The target was a CMP/dCMP-type deaminase domain-containing protein from unclassified Caudoviricetes.

Target sequence: MTEADRPSWDQVWMQMAITIAARSKCERAQIGCVIVASDQTVISSSYNGPAPSFPASGPCSNWCERARTGETDDTYSNCPACHSEANAIARADWSRTVGATAFVSGSVCINCAKLLAAAQIVRVVHIVNDGDSHRNPETVEQFLMSCGIEVNRIDSTTVQE

Starting minibinder sequence: MGFSDLDVSGFSSADQFLIYNLFLMMERYLKQNGGRPTEEMRQRFRDAAEILFDDPAVKAAVDAFVDRFFS

In silico complex, binder last:
Amino acid sequence: MTEADRPSWDQVWMQMAITIAARSKCERAQIGCVIVASDQTVISSSYNGPAPSFPASGPCSNWCERARTGETDDTYSNCPACHSEANAIARADWSRTVGATAFVSGSVCINCAKLLAAAQIVRVVHIVNDGDSHRNPETVEQFLMSCGIEVNRIDSTTVQE
Amino acid sequence: MGFSDLDVSGFSSADQFLIYNLFLMMERYLKQNGGRPTEEMRQRFRDAAEILFDDPAVKAAVDAFVDRFFS
Repeated sequence: MTEADRPSWDQVWMQMAITIAARSKCERAQIGCVIVASDQTVISSSYNGPAPSFPASGPCSNWCERARTGETDDTYSNCPACHSEANAIARADWSRTVGATAFVSGSVCINCAKLLAAAQIVRVVHIVNDGDSHRNPETVEQFLMSCGIEVNRIDSTTVQE
Repeated sequence: MGFSDLDVSGFSSADQFLIYNLFLMMERYLKQNGGRPTEEMRQRFRDAAEILFDDPAVKAAVDAFVDRFFS
């Protein structure tokens, strides 16, 4: 019996984030987030899409500027519900987010990094792909570390299936 | 007291996004305590606003909103 027979907890949780990302209706990116307590229980999970409580009517495309305008310098702007980590934090039991770890199946943007820090998340694990330069992943990671948050990247090729 | 009680029309789109999400977190936290605000809740969201916002005008408006929300 070797360690290769059991995935690490990080691999398990990142695979769950990848799996839930498949529920996203966004054609540009399908990103998932799982927030996990230190005892390895799930606090919250979500994917990119409109928040449940967002005061909106009509189709989601009416609310997503990136869908209307195409990809521009829209990394920190007017997409009211798109990011999986914001959706996961908004749904979380706030008594449990302090000290938790967030697993995100894509590169975390600066606005969502701020939300994770504000929720007192202490560790972020994300996947950074070649196409993520517009999110400035090194700058975002520096911000998280300046808040005392541990940051790790996980290689998508090491997450099975 | 609701999100519409804060006029955000002069703020950047990024700040509006952050304020909206902060409000969702505040609302959920209050509901988890049976609608009973505490000083600990108020201080926690004051601390959150300090992390979230750089613009002093935005921070001041949000701080006042947090104080009213949990009064």

None of these binders was made or assayed; all structures and binding outcomes are predictions.

## Variant 1: Y20L/R28M/I51V

With Y20L/R28M/I51V, predicted affinity fell far below that of the starting design. The binder's Arg28, on helix 1, had hydrogen-bonded to the backbone of target Arg91 and Ala92, which methionine's side chain cannot do. Its Ile51 had rested on target Ala117, and its Tyr20 had grazed target Ser53. No reliable pose emerged, and no single edit could be blamed.

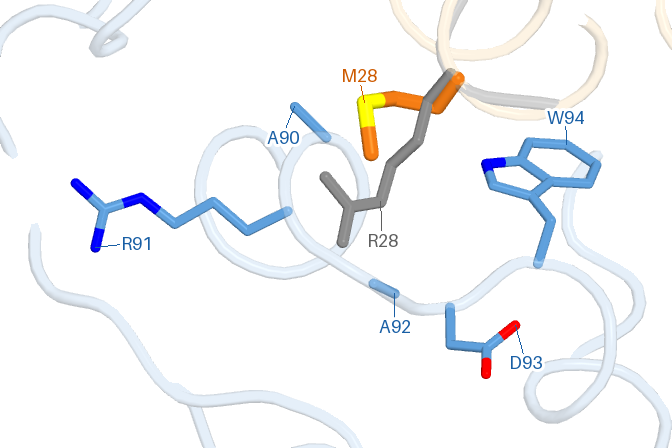
R28M overlaid on the earlier pose, with the old side chain gray, the new one orange and target residues, including Arg91 and Ala92, blue. Here and below, any dashes link polar atoms that lie close in one sampled model; only those that persist from model to model count as bonds in the text.

## Variant 2: R28L/Q32R/I51Y

I'd call R28L/Q32R/I51Y a heavy loser for predicted binding. The binder again gave up Arg28's hydrogen-bonding group, while larger residues replaced its Gln32, beside target Asp93, and its Ile51, beside target Ala117. The modelled complex was too uncertain to separate these effects.

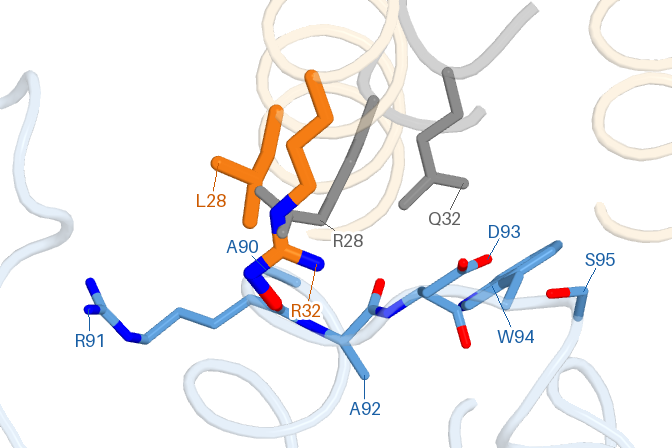
R28L and Q32R near target Arg91, Ala92 and Asp93.

## Variant 3: R44I

After R44I, computed affinity was far lower. The binder's Arg44, on helix 2, had lain against target Trp94 and hydrogen-bonded to its backbone and to target Thr97. Isoleucine has neither the reach nor the donors for this, a likely explanation, although the variant could not be placed with confidence.

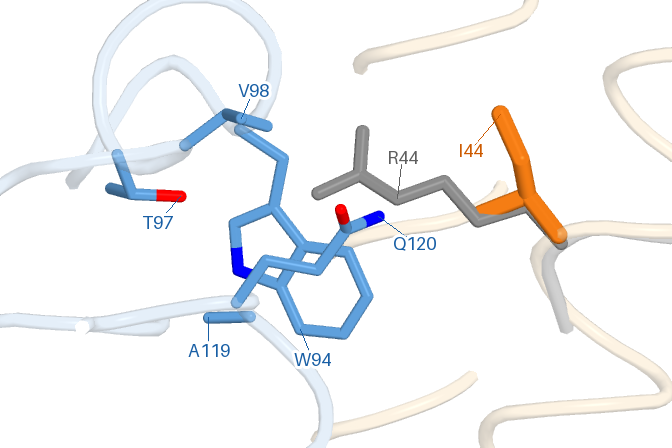
R44I near target Trp94 and Thr97.

## Variant 4: Y20F/M25L/Q32Y

With Y20F/M25L/Q32Y, predicted affinity fell. The binder's Met25 had fitted against target Ile89 and Trp94, where branched leucine might sit less easily. Without a trustworthy pose, the hydroxyl lost at binder position 20 and the ring added at 32 were equally possible causes.

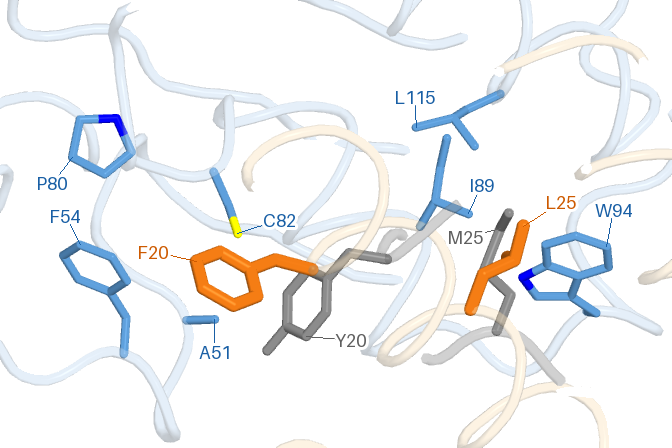
M25L and Y20F with target Ala51, Ile89 and Trp94.

## Variant 5: L18K

L18K was a loser for predicted binding. The binder's Leu18 had nestled against target Asn111, Lys114 and Leu115. The new pose was unreliable, but lysine plausibly brought an unwelcome positive charge close to target Lys114.

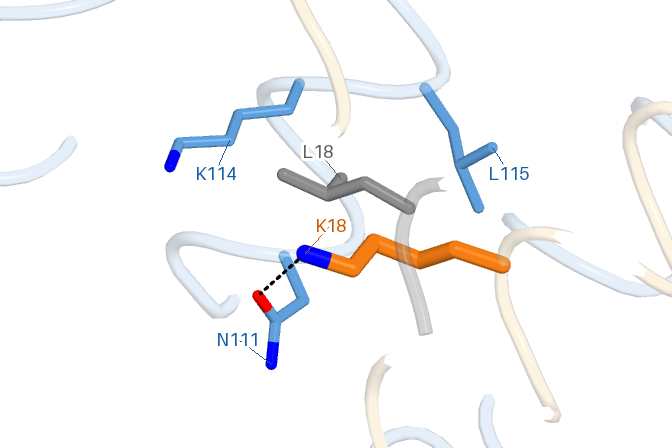
L18K with target Asn111, Lys114 and Leu115.

## Variant 6: Y20W

After Y20W, modelled affinity was about the same. Where tyrosine had only brushed target Ser53, the larger tryptophan reached target Ala51 and Cys82. However, binder Phe17 lost its packing against target Leu115, as did binder Arg28 against target Ala92. Gains and losses may have cancelled, and the edit was not kept.

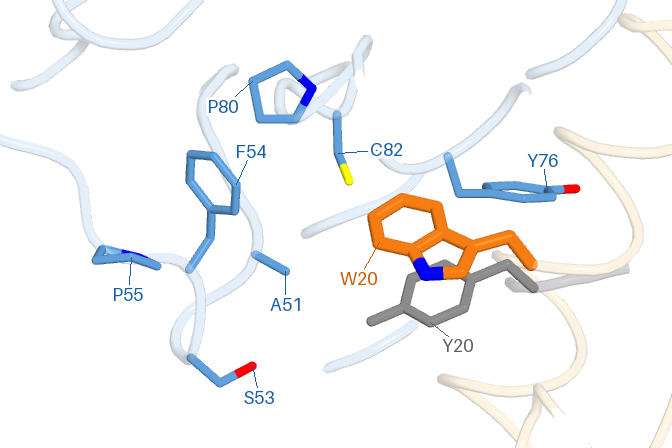
Y20W with target Ala51, Ser53 and Cys82.

## Variant 7: A48V

With A48V, expected affinity dropped. The binder's Ala48 had sat against target Ala118, and two facing alanines may leave no room for valine's extra methyl groups. There was no dependable pose to confirm this.

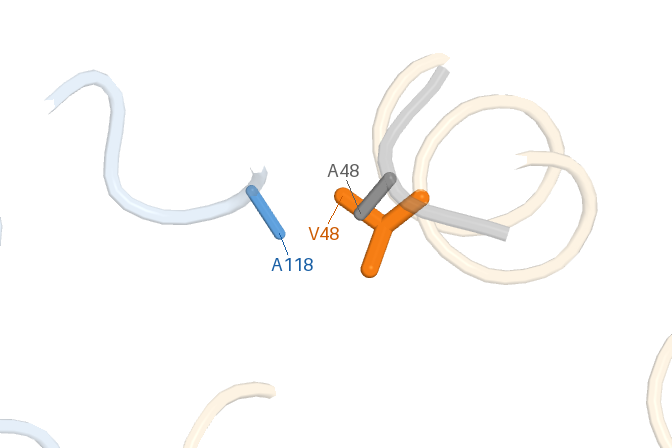
A48V opposite target Ala118.

## Variant 8: A14D

I'd call A14D a winner for predicted binding. The binder's Ala14 had scarcely reached target Asn111, whereas aspartate both packed against it and hydrogen-bonded to it. A carboxylate is a good partner for an amide, and this apparently outweighed the packing lost between binder Arg28 and target Ala92. This variant replaced the start as the running best.

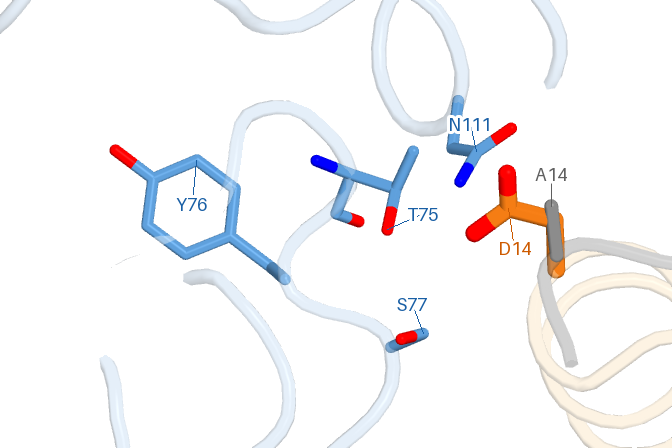
A14D near target Ser77 and Asn111.

## Variant 9: D14S

After D14S, predicted affinity was lower. Serine kept a hydrogen bond to target Asn111 but lost the packing, suggesting that aspartate's size or charge mattered too. The binder retained Asp14.

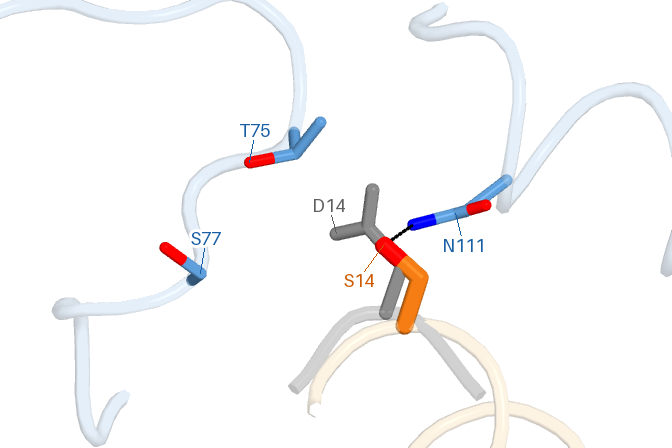
D14S near target Ser77 and Asn111.

## Variant 10: Y29L

With Y29L, computed affinity fell. The binder's Tyr29 had leaned on target Trp94 and Ser95, while leucine made no lasting contact with the target. It seemingly gave up the ring's packing for nothing in return.

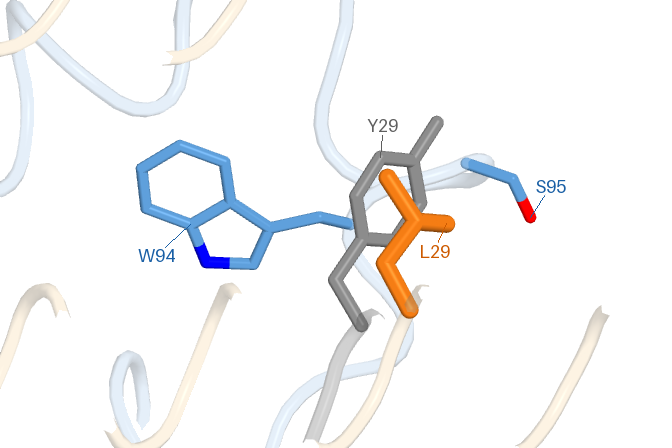
Y29L beside target Trp94 and Ser95.

## Variant 11: Y29A

Y29A was a big winner for predicted binding and became the running best. Alanine lost tyrosine's contact with target Ser95 but still met target Trp94, which now also touched binder Glu40 and Met41. Binder Met25 switched from target Trp94 to Ala119. The small side chain probably let the target's indole ring settle between the two binder helices, which leucine apparently had not allowed.

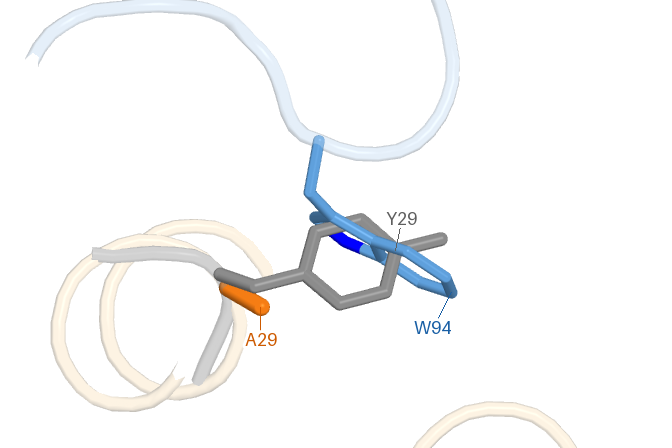
Y29A beside target Trp94, with the old binder overlaid on the new pose.

## Variant 12: A29V

After A29V, modelled affinity was far lower. Valine hardly met target Trp94, and binder Met25, Gln32 and Glu40 lost their packing against target Ala119, Asp93 and Trp94, respectively. Branching close to the backbone likely spoiled the fit that alanine permitted.

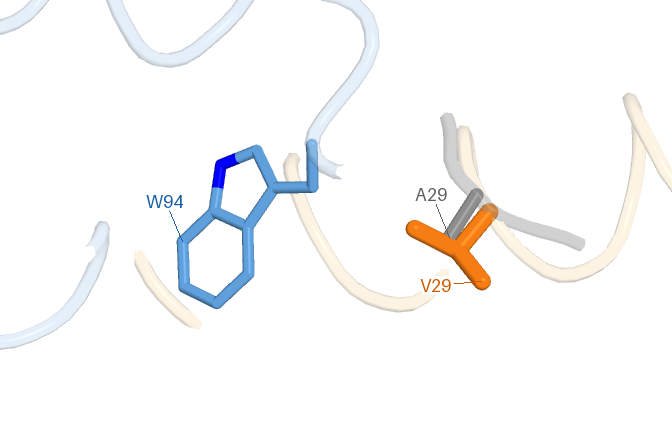
A29V beside target Trp94.

## Variant 13: D14K/L18F/R28P

With D14K/L18F/R28P, predicted affinity fell sharply. Lysine at binder position 14 lost the bond to target Asn111 and approached the like charge of target Lys114. Binder Phe18 kept leucine's partners, while Pro28, a potential helix breaker, lost hold of target Arg91 and Ala92. The binder shifted, its Asp54 forming a salt bridge with target Lys114. Repulsion and helix distortion were both plausible, but neither was isolated.

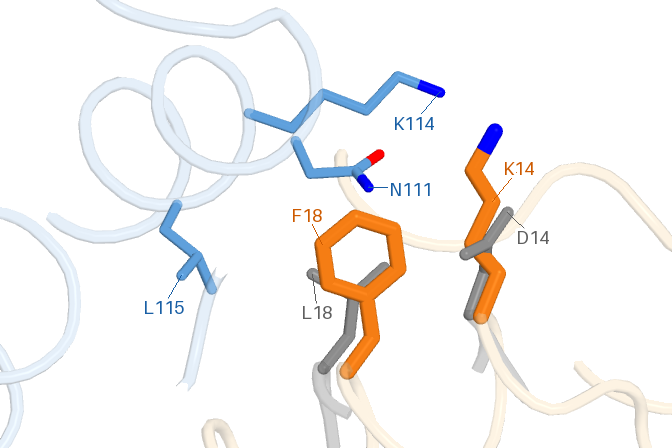
L18F and D14K with target Asn111, Lys114 and Leu115.

## Variant 14: Q16W/M25E/F45H

I'd call Q16W/M25E/F45H a heavy loser for predicted binding. Binder position 16 made no stable contact before or after. At binder position 25, glutamate traded nonpolar packing against target Ile89 and Ala119 for packing and a backbone hydrogen bond at target Trp94, close to the negative target Asp93. Binder His45 lost phenylalanine's contact with Trp94, and the pose moved. Charge at a nonpolar site was a likely contributor, though the edits came together.

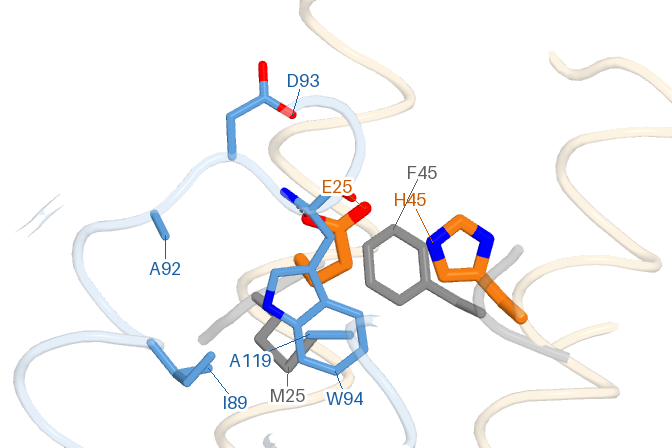
M25E and F45H with target Ile89, Asp93, Trp94 and Ala119.

## Variant 15: R44V

After R44V, expected affinity was far lower. Valine still touched target Trp94 but lost arginine's hydrogen bonds to target Thr97 and the backbone of Trp94 and Ala119. Binder Glu40 and Phe45 also left the tryptophan. New polar contacts from binder Arg28 and Gln32 to target Asp93 did not compensate. As with R44I, hydrophobic bulk seemed a poor substitute for arginine's bonds.

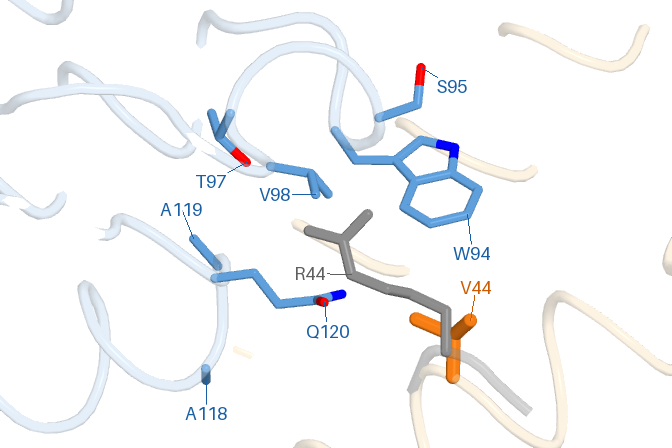
R44V with target Trp94, Thr97 and Ala119.

## Variant 16: I19A/R28K/F45M

With I19A/R28K/F45M, predicted affinity rose, and all three edits entered the running best. Binder position 19 had no steady target partner either way. Binder Lys28 kept contact with target Ala92 but lost arginine's hold on target Arg91, and binder Met45 only skimmed target Trp94, where phenylalanine had packed. Binder Gln32 gained a hydrogen bond to target Asp93. These contacts did not clearly explain the improvement or single out an edit.

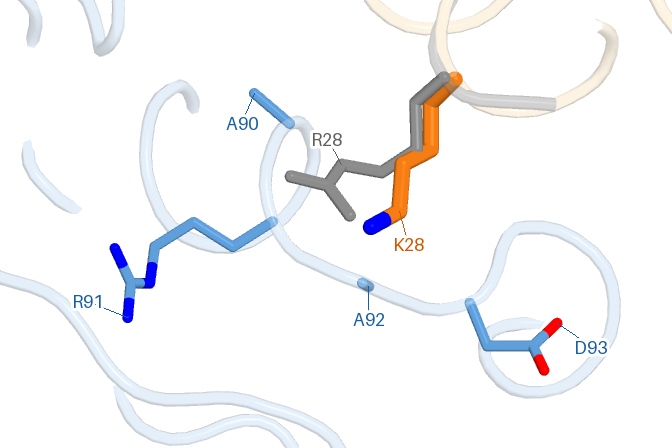
R28K near target Arg91, Ala92 and Asp93.

## Variant 17: L18K

On this running best, L18K was a heavy loser for predicted binding. Leucine's packing against target Asn111, Lys114 and Leu115 gave way to a positive charge beside Lys114, supporting the reading of variant 5. Binder Phe17 gained contacts with target Ala86 and Cys112, and binder Asp54 formed a salt bridge with target Lys114, but these evidently fell short.

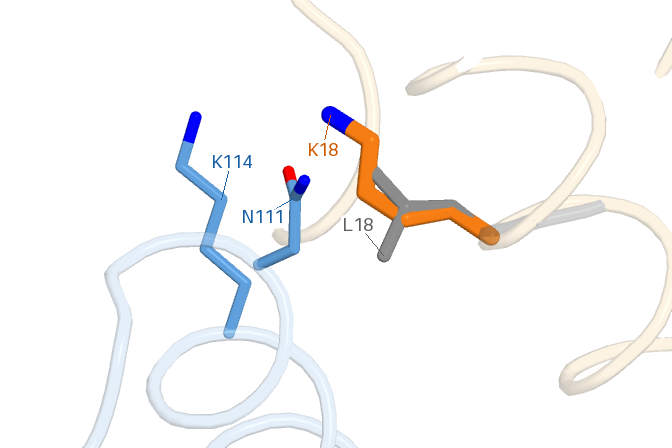
L18K near target Asn111 and Lys114, with the old binder overlaid on the new pose.

## Variant 18: A48V

After A48V, computed affinity was far lower than for the running best. Valine still met target Ala118, but binder Glu40 and Met41 came away from target Trp94, and binder Gln32 lost its bond to that residue's backbone. Despite new contacts elsewhere, including binder Arg44 with target Gln120, the added bulk probably disturbed the seating of helix 2.

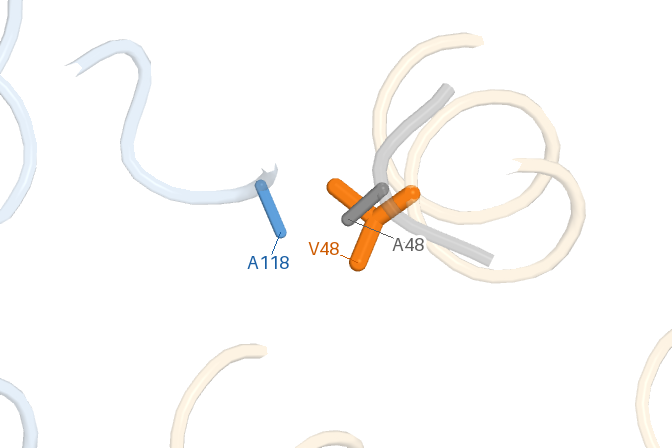
A48V opposite target Ala118.

## The best design

Variant 16 was the best overall. It carried A14D/I19A/R28K/Y29A/F45M and was predicted to bind far better than the start, with a confidently modelled interface.

Final sequence: MGFSDLDVSGFSSDDQFLAYNLFLMMEKALKQNGGRPTEEMRQRMRDAAEILFDDPAVKAAVDAFVDRFFS

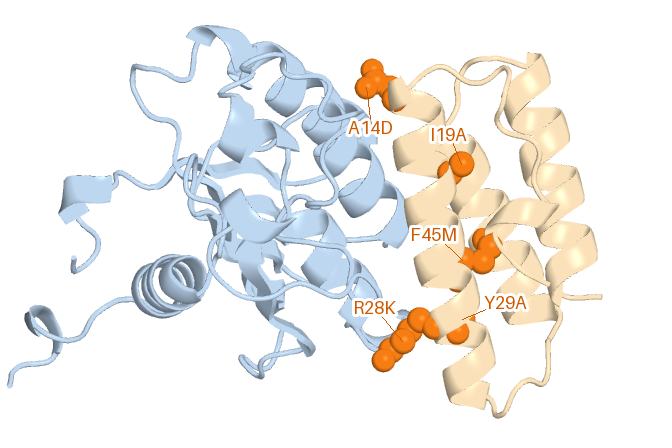
The final complex, with the target pale blue, the binder pale orange and side chains that differ from the start as orange spheres.

## What the predictions favored

The predictions favored a binder fitted closely around target Trp94, using its Ala29, Gln32, Glu40, Met41 and Arg44. Binder position 29 did best with alanine, although size alone was no guide, since leucine did worse than tyrosine. Position 44 favored arginine, whose long side chain bonded to target Thr97 and the nearby backbone.

Along the target's Asn111 to Ala119 helix, the favored binder residues were a hydrogen-bonding aspartate at 14, nonpolar leucine at 18 and small alanine at 48, with further packing from Phe17, Met25, Ile51 and Leu52. Binder position 20 tolerated tryptophan. Position 28 accommodated arginine or lysine but, like 25 and 45, was never edited alone.

The clearest things to avoid in the binder were branched side chains at 29, valine at 48, isoleucine or valine at 44, and lysine at 18, beside target Lys114. Lysine at 14, glutamate at 25 and proline at 28 also looked unfavorable, though only in combination with other edits.